The target is a response regulatory domain-containing protein from unclassified Candidatus Aminicenantes, possibly a single domain of it: MKFKILIVEDESIVALDIASLVKEMGYEVCGLVYSGEEALKVAERTSPDIVLLDIGLPGEVDGLTVAEQLKEKHQVAIVFLTGYTDETIETRLRSLQPLGILTKPVDDIAMKEILTKYNQAKK

The starting binder is a nanobody of 124 residues: EVQLVESGGGLVRAGGSLRLSCAASLRSDLLDLVTIGWFRQDPGKEREFVAAIRWSDGSTSYPDSVKGRFTISKDNARNAVYLQMNNLKPEDTAVYYCAVDASGGFDPERFGYWGQGTQVTVSS

Co-folded model of the target and the binder:
Amino acid sequence: MKFKILIVEDESIVALDIASLVKEMGYEVCGLVYSGEEALKVAERTSPDIVLLDIGLPGEVDGLTVAEQLKEKHQVAIVFLTGYTDETIETRLRSLQPLGILTKPVDDIAMKEILTKYNQAKK
Amino acid sequence: EVQLVESGGGLVRAGGSLRLSCAASLRSDLLDLVTIGWFRQDPGKEREFVAAIRWSDGSTSYPDSVKGRFTISKDNARNAVYLQMNNLKPEDTAVYYCAVDASGGFDPERFGYWGQGTQVTVSS
């Protein structure tokens, strides 16, 4: 019944703050993971509807590659989280047709607007 | 905001017992996502994993160095985690830290937020 959100964020406090916000909006959090490798594994097990994906993840696999693989294997909507915005990065992110792009720190109102669009599109 | 507040440290004779508390200022529905653990550190050394408990199912993990002597537990009503330390030895002397793993695992390297610590001193 509830749509499922996977949160991919390596800062624990940020991840928990985001989890609190989306649970208040009526979403289920099906995972909190720190890396793109874990995101791919958890997505396989939990089949999330939405992935909130930090593009600045540590590790060998960057956030754009993770997003491509998630969309290729799953029917997921992606919201990118970024620590900064510039035209080159934003253009690359938008080429993947995300549900939205948010700058950190995440604005509650902006997140609610993006997720409301998702709810409306599915109804 | 997450806050972890440790308490219950102090001076105790070898063979004695102490109970440490970690109060977590997390909503109870967020606690179901996390593992809370205890670590300890001597000056100049890396932090050593001591115990952890996954909030959702109550499963626990301990290294061999404390197994059978230390017990981690949780209190759902107080959003708190306890470390019962029995048969204390001088080598258990350290600053003890409470920490959170937001992914809910038991990998010591994934604990990403830490309290300020509480001193435990075991005298002979």

The site comprises a helical stretch of the target from Ser12 to Glu24, together with nearby Val29, Leu32 and Tyr34, and the nanobody meets it mainly through CDR1 and CDR3. Numbering is sequential along each chain and follows no antibody scheme. All structures and binding effects here are computed, and none is measured. Each design modifies the best so far, called the incumbent.

## Design 1: positions 36 and 111

The binder takes valine in place of Ile36 (CDR1) and serine in place of Phe111 (CDR3), neither of which steadily touches the target. In simulations, the variant is predicted to bind about as favorably as the incumbent, which stays. Ser111 grazes target Ser12, and binder Ala102 trades its backbone hydrogen bond to target Tyr34 for one to Ser12, perhaps an even exchange.

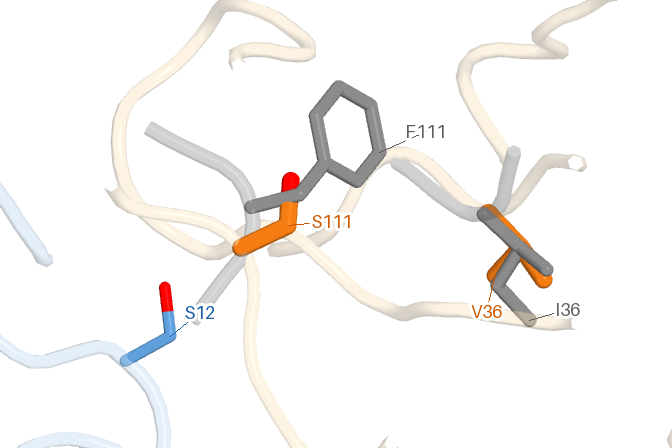
Ser111 and Val36 with target Ser12, the old binder overlaid on the new pose, showing old side chains in gray, new ones in orange and target residues in blue. Each close-up shows one of several predicted models, with close polar atoms joined by dashes; only those that persist from model to model count as bonds in the text.

## Design 2: positions 29 and 112

Glutamate goes in place of Asp29 (CDR1), which rests against target Lys23, and proline in place of Gly112 (CDR3), which grazes target Ser12. The pair is predicted to make binding worse. No reliable pose emerges, though proline may restrict the loop's backbone unfavorably.

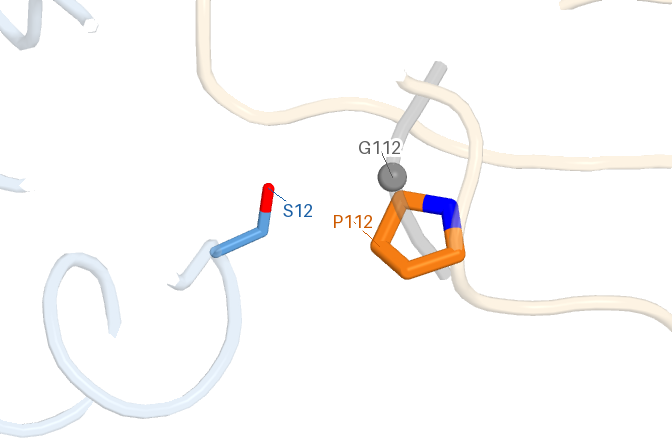
Proline in place of Gly112, with target Ser12.

## Design 3: positions 102 and 103

CDR3 receives arginine in place of Ala102, which sits against target Ser12, Leu16, Leu32 and Tyr34, and valine in place of Ser103, which brushes the last two. With these changes, binding is expected to go down. The complex cannot be placed with confidence, possibly because the larger side chains lack room.

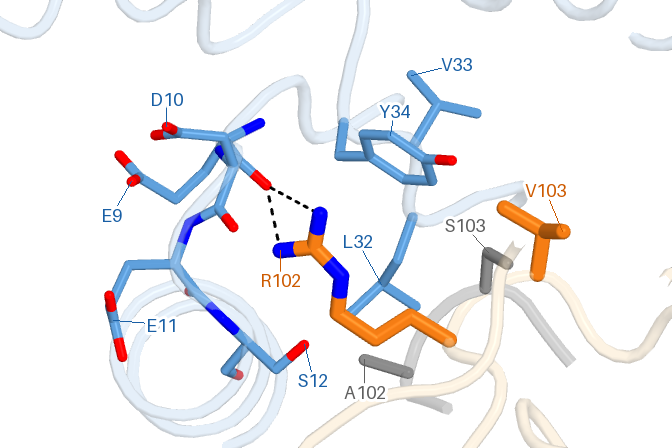
Arg102 and Val103, with target residues including Ser12, Leu32 and Tyr34.

## Design 4: positions 101 and 103

This design has alanine in place of Asp101, which hydrogen-bonds to target Tyr34, and glycine in place of Ser103, a light contact with target Leu32 and Tyr34. The predicted verdict is strongly favorable, and it becomes the incumbent. Ala101 grazes target Ser12 and Gly103 target Leu32, while binder Ala102 gains a backbone hydrogen bond to Ser12. The gain comes despite losing the Asp101 bond and the salt bridge from binder Arg110 to target Glu38. Smaller residues may let the loop settle and spare it the cost of burying a charge.

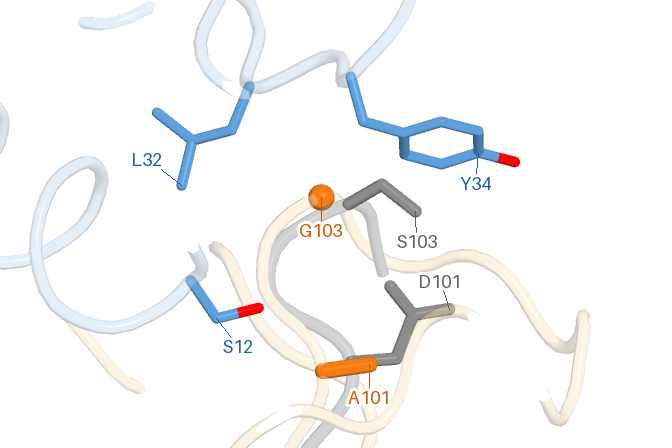
Ala101 and Gly103, with target Ser12, Leu32 and Tyr34.

## Design 5: positions 33 and 107

Glycine goes in place of Leu33 (CDR1), which lies against target Val29 and Leu32, and asparagine in place of Asp107 (CDR3), which has no stable contact. The result is predicted to be a much looser binder. The pose changes, leaving Gly33 just touching target Ile13, which suggests that a hydrophobic anchor has gone.

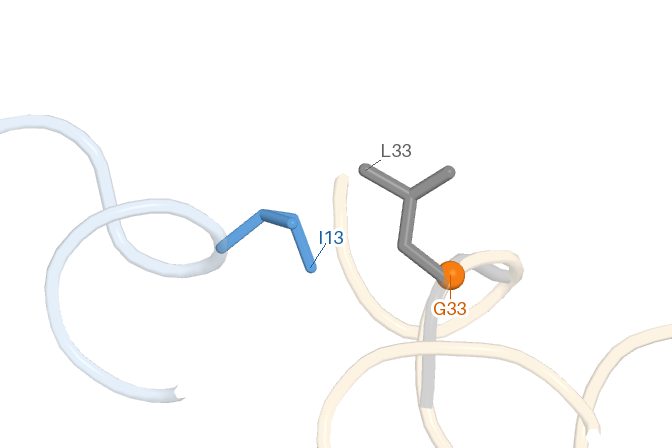
Gly33 with target Ile13, the old binder overlaid on the new pose.

## Design 6: positions 103 and 106

CDR3 takes serine in place of Gly103, which skims target Leu32, and tryptophan in place of Phe106, which makes no lasting contact. Introducing them lowers the predicted affinity. Trp106 also stays clear, while Ser103 brushes target Leu32, Val33 and Tyr34. Binder Ala102 shifts from target Leu16 to Leu32, so serine may displace the loop.

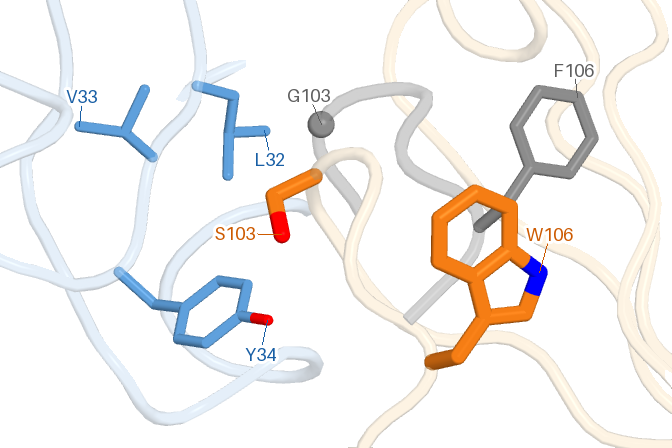
Ser103 and Trp106, with target Leu32, Val33 and Tyr34.

## Design 7: positions 33 and 110

The changes are isoleucine in place of Leu33, the partner of target Val29 and Leu32, and histidine in place of Arg110 (CDR3), which leans on target Tyr34. The variant is predicted to bind less favorably than the incumbent. His110 keeps the Tyr34 contact and adds a backbone bond to target Ser12, but Ile33 loses Val29, perhaps fitting that patch less well.

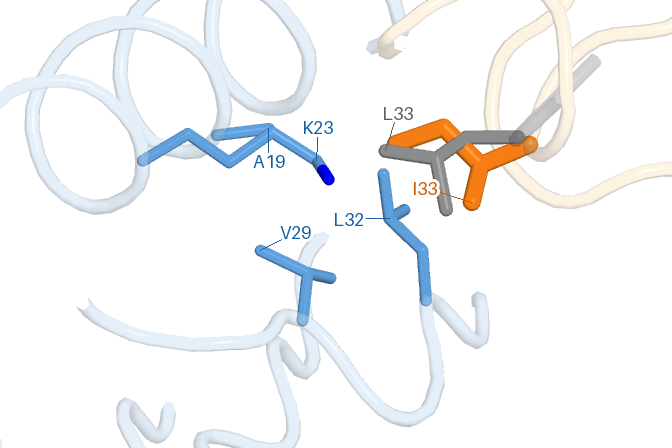
Ile33, with target Ala19, Lys23, Val29 and Leu32.

## Design 8: positions 29 and 110

Asparagine goes in place of Asp29, beside target Lys23, and serine in place of Arg110, beside target Tyr34. Together they are predicted to make binding far worse. Both contacts persist, and Ser110 adds a backbone bond to Tyr34. Two charges disappear, but the contacts do not explain the loss.

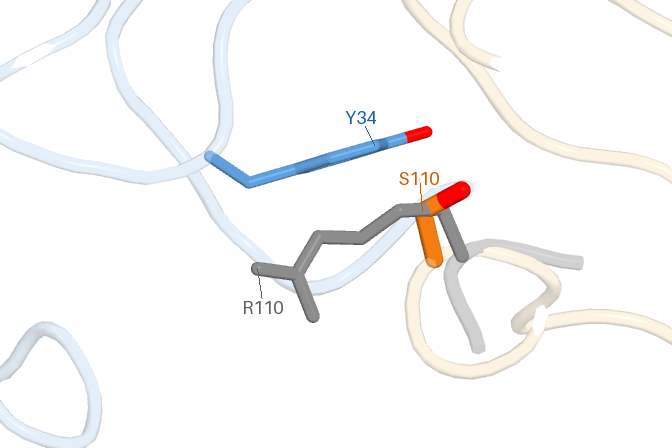
Serine in place of Arg110, with target Tyr34.

## Design 9: positions 59 and 112

The binder takes glycine in place of Ser59 (CDR2), which has no steady contact, and alanine in place of Gly112, which grazes target Ser12. Binding is expected to go up, and this design becomes the incumbent. Gly59 stays clear, while Ala112 meets target Ile13 as binder Val2 leaves it. The added methyl group plausibly suits this hydrophobic side chain.

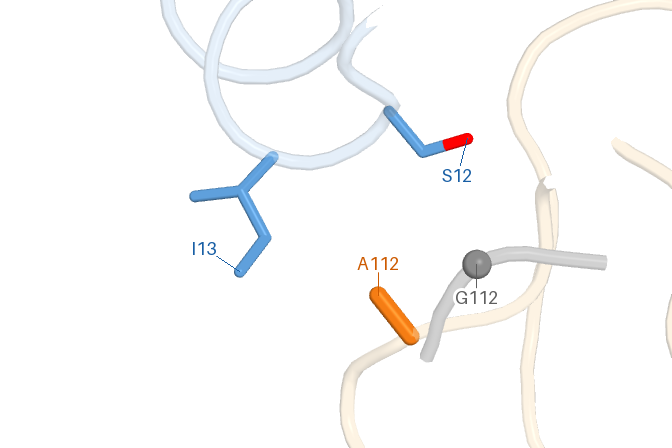
Ala112, with target Ser12 and Ile13.

## Design 10: positions 102 and 107

Histidine goes in place of Ala102, which contacts target Ser12 and Leu16, and methionine in place of Asp107, now grazing target Tyr34. The computed verdict is unfavorable. Met107 makes no steady contact, whereas His102 reaches widely, hydrogen-bonding to target Ser12 and the backbone of Glu9. However, it leaves target Leu16, and binder Ala112 loses target Ile13, so the new contacts may not repay the lost hydrophobic packing.

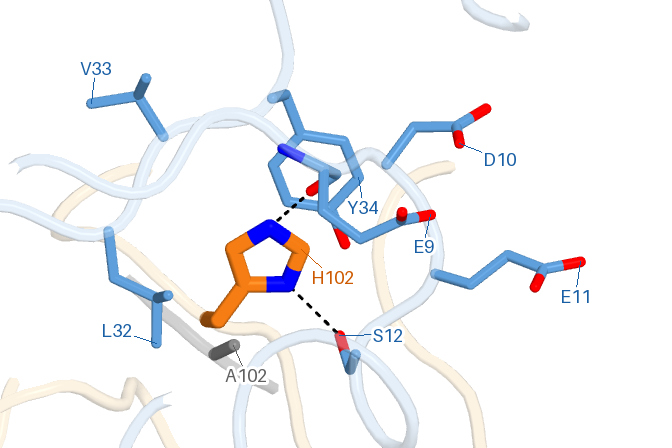
His102, with target residues including Glu9, Ser12, Leu32 and Tyr34.

## Design 11: positions 59 and 106

This design has serine in place of Gly59 and isoleucine in place of Phe106, both without stable target contacts. It is predicted to be neither appreciably tighter nor looser, and the incumbent stays. Neither new residue engages the target. That serine returns without evident cost suggests, but does not prove, that Ala112 supplied the earlier gain.

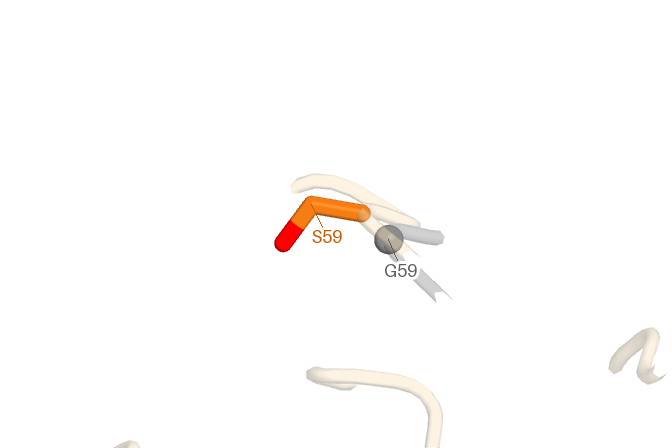
Serine in place of Gly59, with no target residue near enough to draw.

## Design 12: positions 31 and 33

CDR1 receives phenylalanine in place of Leu31, which has no steady contact, and valine in place of Leu33, which rests on target Val29 and Leu32. Introducing both raises the predicted affinity, giving a new incumbent. Phe31 stays off the target, Val33 keeps both contacts, and binder Asp32 gains a salt bridge to target Lys23. Either change might reposition the loop to allow that pairing.

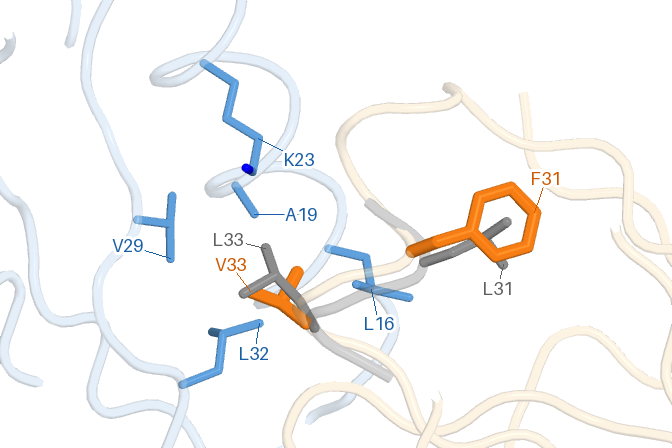
Val33 and Phe31, with target residues including Lys23, Val29 and Leu32.

## Design 13: positions 27 and 29

Alanine goes in place of Arg27 (CDR1), which hydrogen-bonds to target Ser20 and lies against Glu24, and tyrosine in place of Asp29, whose backbone bonds to target Lys23. In simulations, the variant is predicted to bind far less favorably. Ala27 loses contact, while Tyr29 hydrogen-bonds to Ser20 and Glu24. Neutral tyrosine may be a poor substitute for charged residues facing oppositely charged partners.

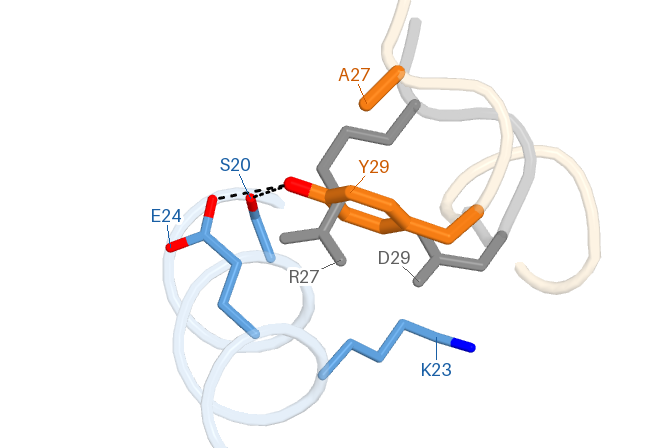
Ala27 and Tyr29, with target Ser20, Lys23 and Glu24.

## Design 14: positions 103 and 113

CDR3 takes arginine in place of Gly103, which skims target Leu32, and glycine in place of Tyr113, which covers target Ile13 and Leu16. The pair is predicted to make binding much worse. No dependable pose is found; crowding at 103 and the loss of the aromatic ring are both plausible causes.

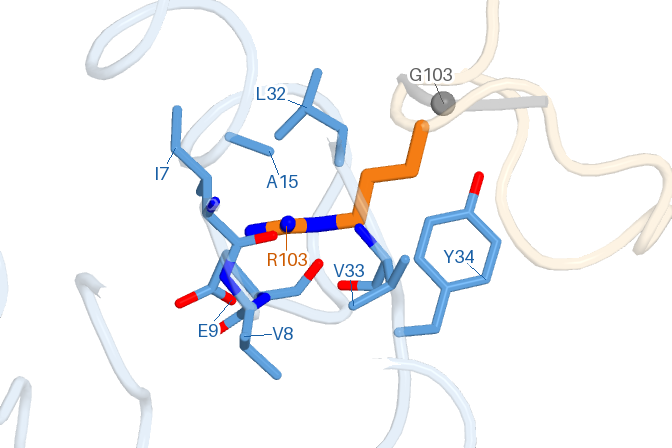
Arg103 overlaid on the earlier design's pose, with target residues including Glu9, Ala15 and Leu32.

## Design 15: positions 30 and 104

Valine goes in place of Leu30 (CDR1), which spans target Ala19, Ser20 and Lys23, and histidine in place of Gly104 (CDR3), which brushes target Leu32. Binding is expected to fall sharply. Val30 reaches only Ser20, His104 still just brushes Leu32, and binder Ala102 loses its bond to target Ser12. Valine may be too short to cover the helix, although histidine could also disturb CDR3.

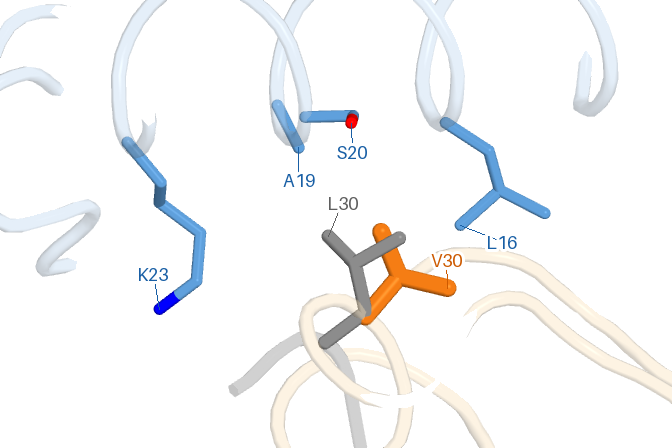
Val30, with target Leu16, Ala19, Ser20 and Lys23.

## Design 16: positions 102 and 103

The changes are tyrosine in place of Ala102, whose backbone bonds to target Ser12 and Tyr34, and lysine in place of Gly103, next to target Leu32. The predicted verdict is strongly unfavorable. The pose is uncertain, consistent with too little room for bulk here.

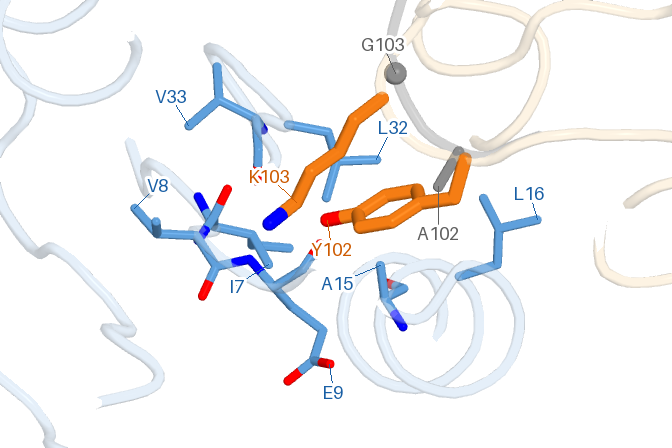
Tyr102 and Lys103 overlaid on the earlier design's pose, with target residues including Ala15, Leu16 and Leu32.

## Design 17: positions 33 and 103

Leucine goes in place of Val33, on target Val29 and Leu32, and serine in place of Gly103, near Leu32. Restoring these starting residues is predicted to give a much looser binder. Leu33 keeps both contacts and Ser103 meets target Tyr34, but binder Asp29 and Asp32 lose their bonds to target Lys23, and binder Ala102 its bond to Tyr34. The larger residues may nudge both loops out of position.

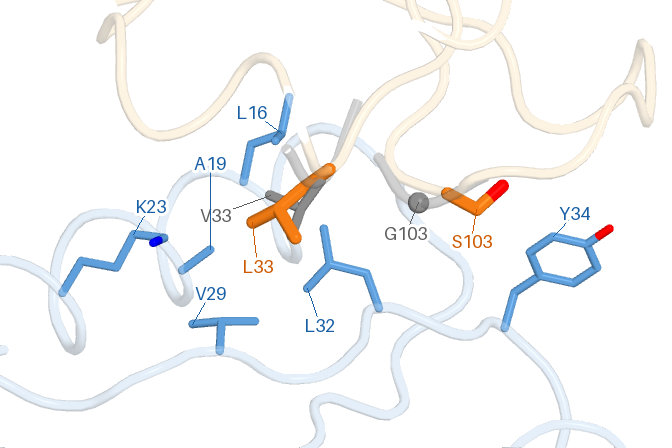
Leu33 and Ser103, with target residues including Lys23, Val29, Leu32 and Tyr34.

## What the predictions favor

The best overall is design 12, which carries Phe31, Val33, Gly59, Ala101, Gly103 and Ala112. Its interface is modelled with confidence, and it is predicted to bind far better than the start.

Its sequence is: EVQLVESGGGLVRAGGSLRLSCAASLRSDLFDVVTIGWFRQDPGKEREFVAAIRWSDGGTSYPDSVKGRFTISKDNARNAVYLQMNNLKPEDTAVYYCAVAAGGGFDPERFAYWGQGTQVTVSS

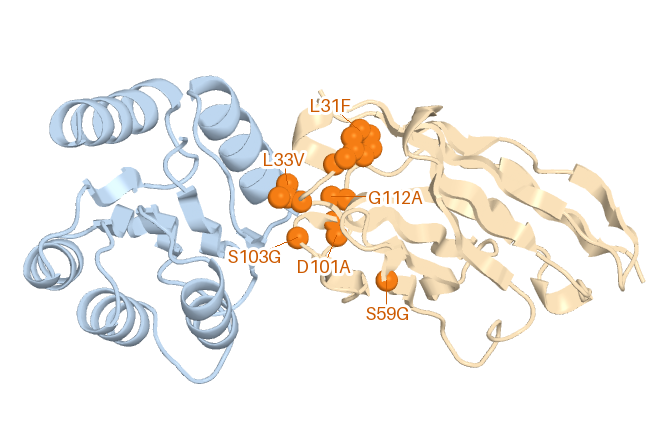
The final complex, with the target pale blue, the binder pale orange and side chains that differ from the start as orange spheres.

Because changes came in pairs, preferences at single positions are inferences. In CDR1, the predictions favor Arg27 against target Ser20 and Glu24, aspartates at 29 and 32 beside target Lys23, and leucine at 30 across the helix. Position 33 appears to need a compact hydrophobic side chain on target Val29 and Leu32, with valine faring best.

In CDR3, they favor small residues from 101 to 104, with Ala102 resting on target Leu16 and bonding through its backbone to target Ser12 and Tyr34. Arg110 lies against target Asp10 and Tyr34, while Ala112 and Tyr113 provide hydrophobic cover for target Ile13.

The predictions weigh against enlarging positions 102 and 103, trimming the hydrophobic contacts at 30 and 113, placing glycine at 33 or proline at 112, and replacing Arg27, Asp29 or Arg110. Extra contacts alone are a poor guide, since several designs add hydrogen bonds and are still predicted to bind less well.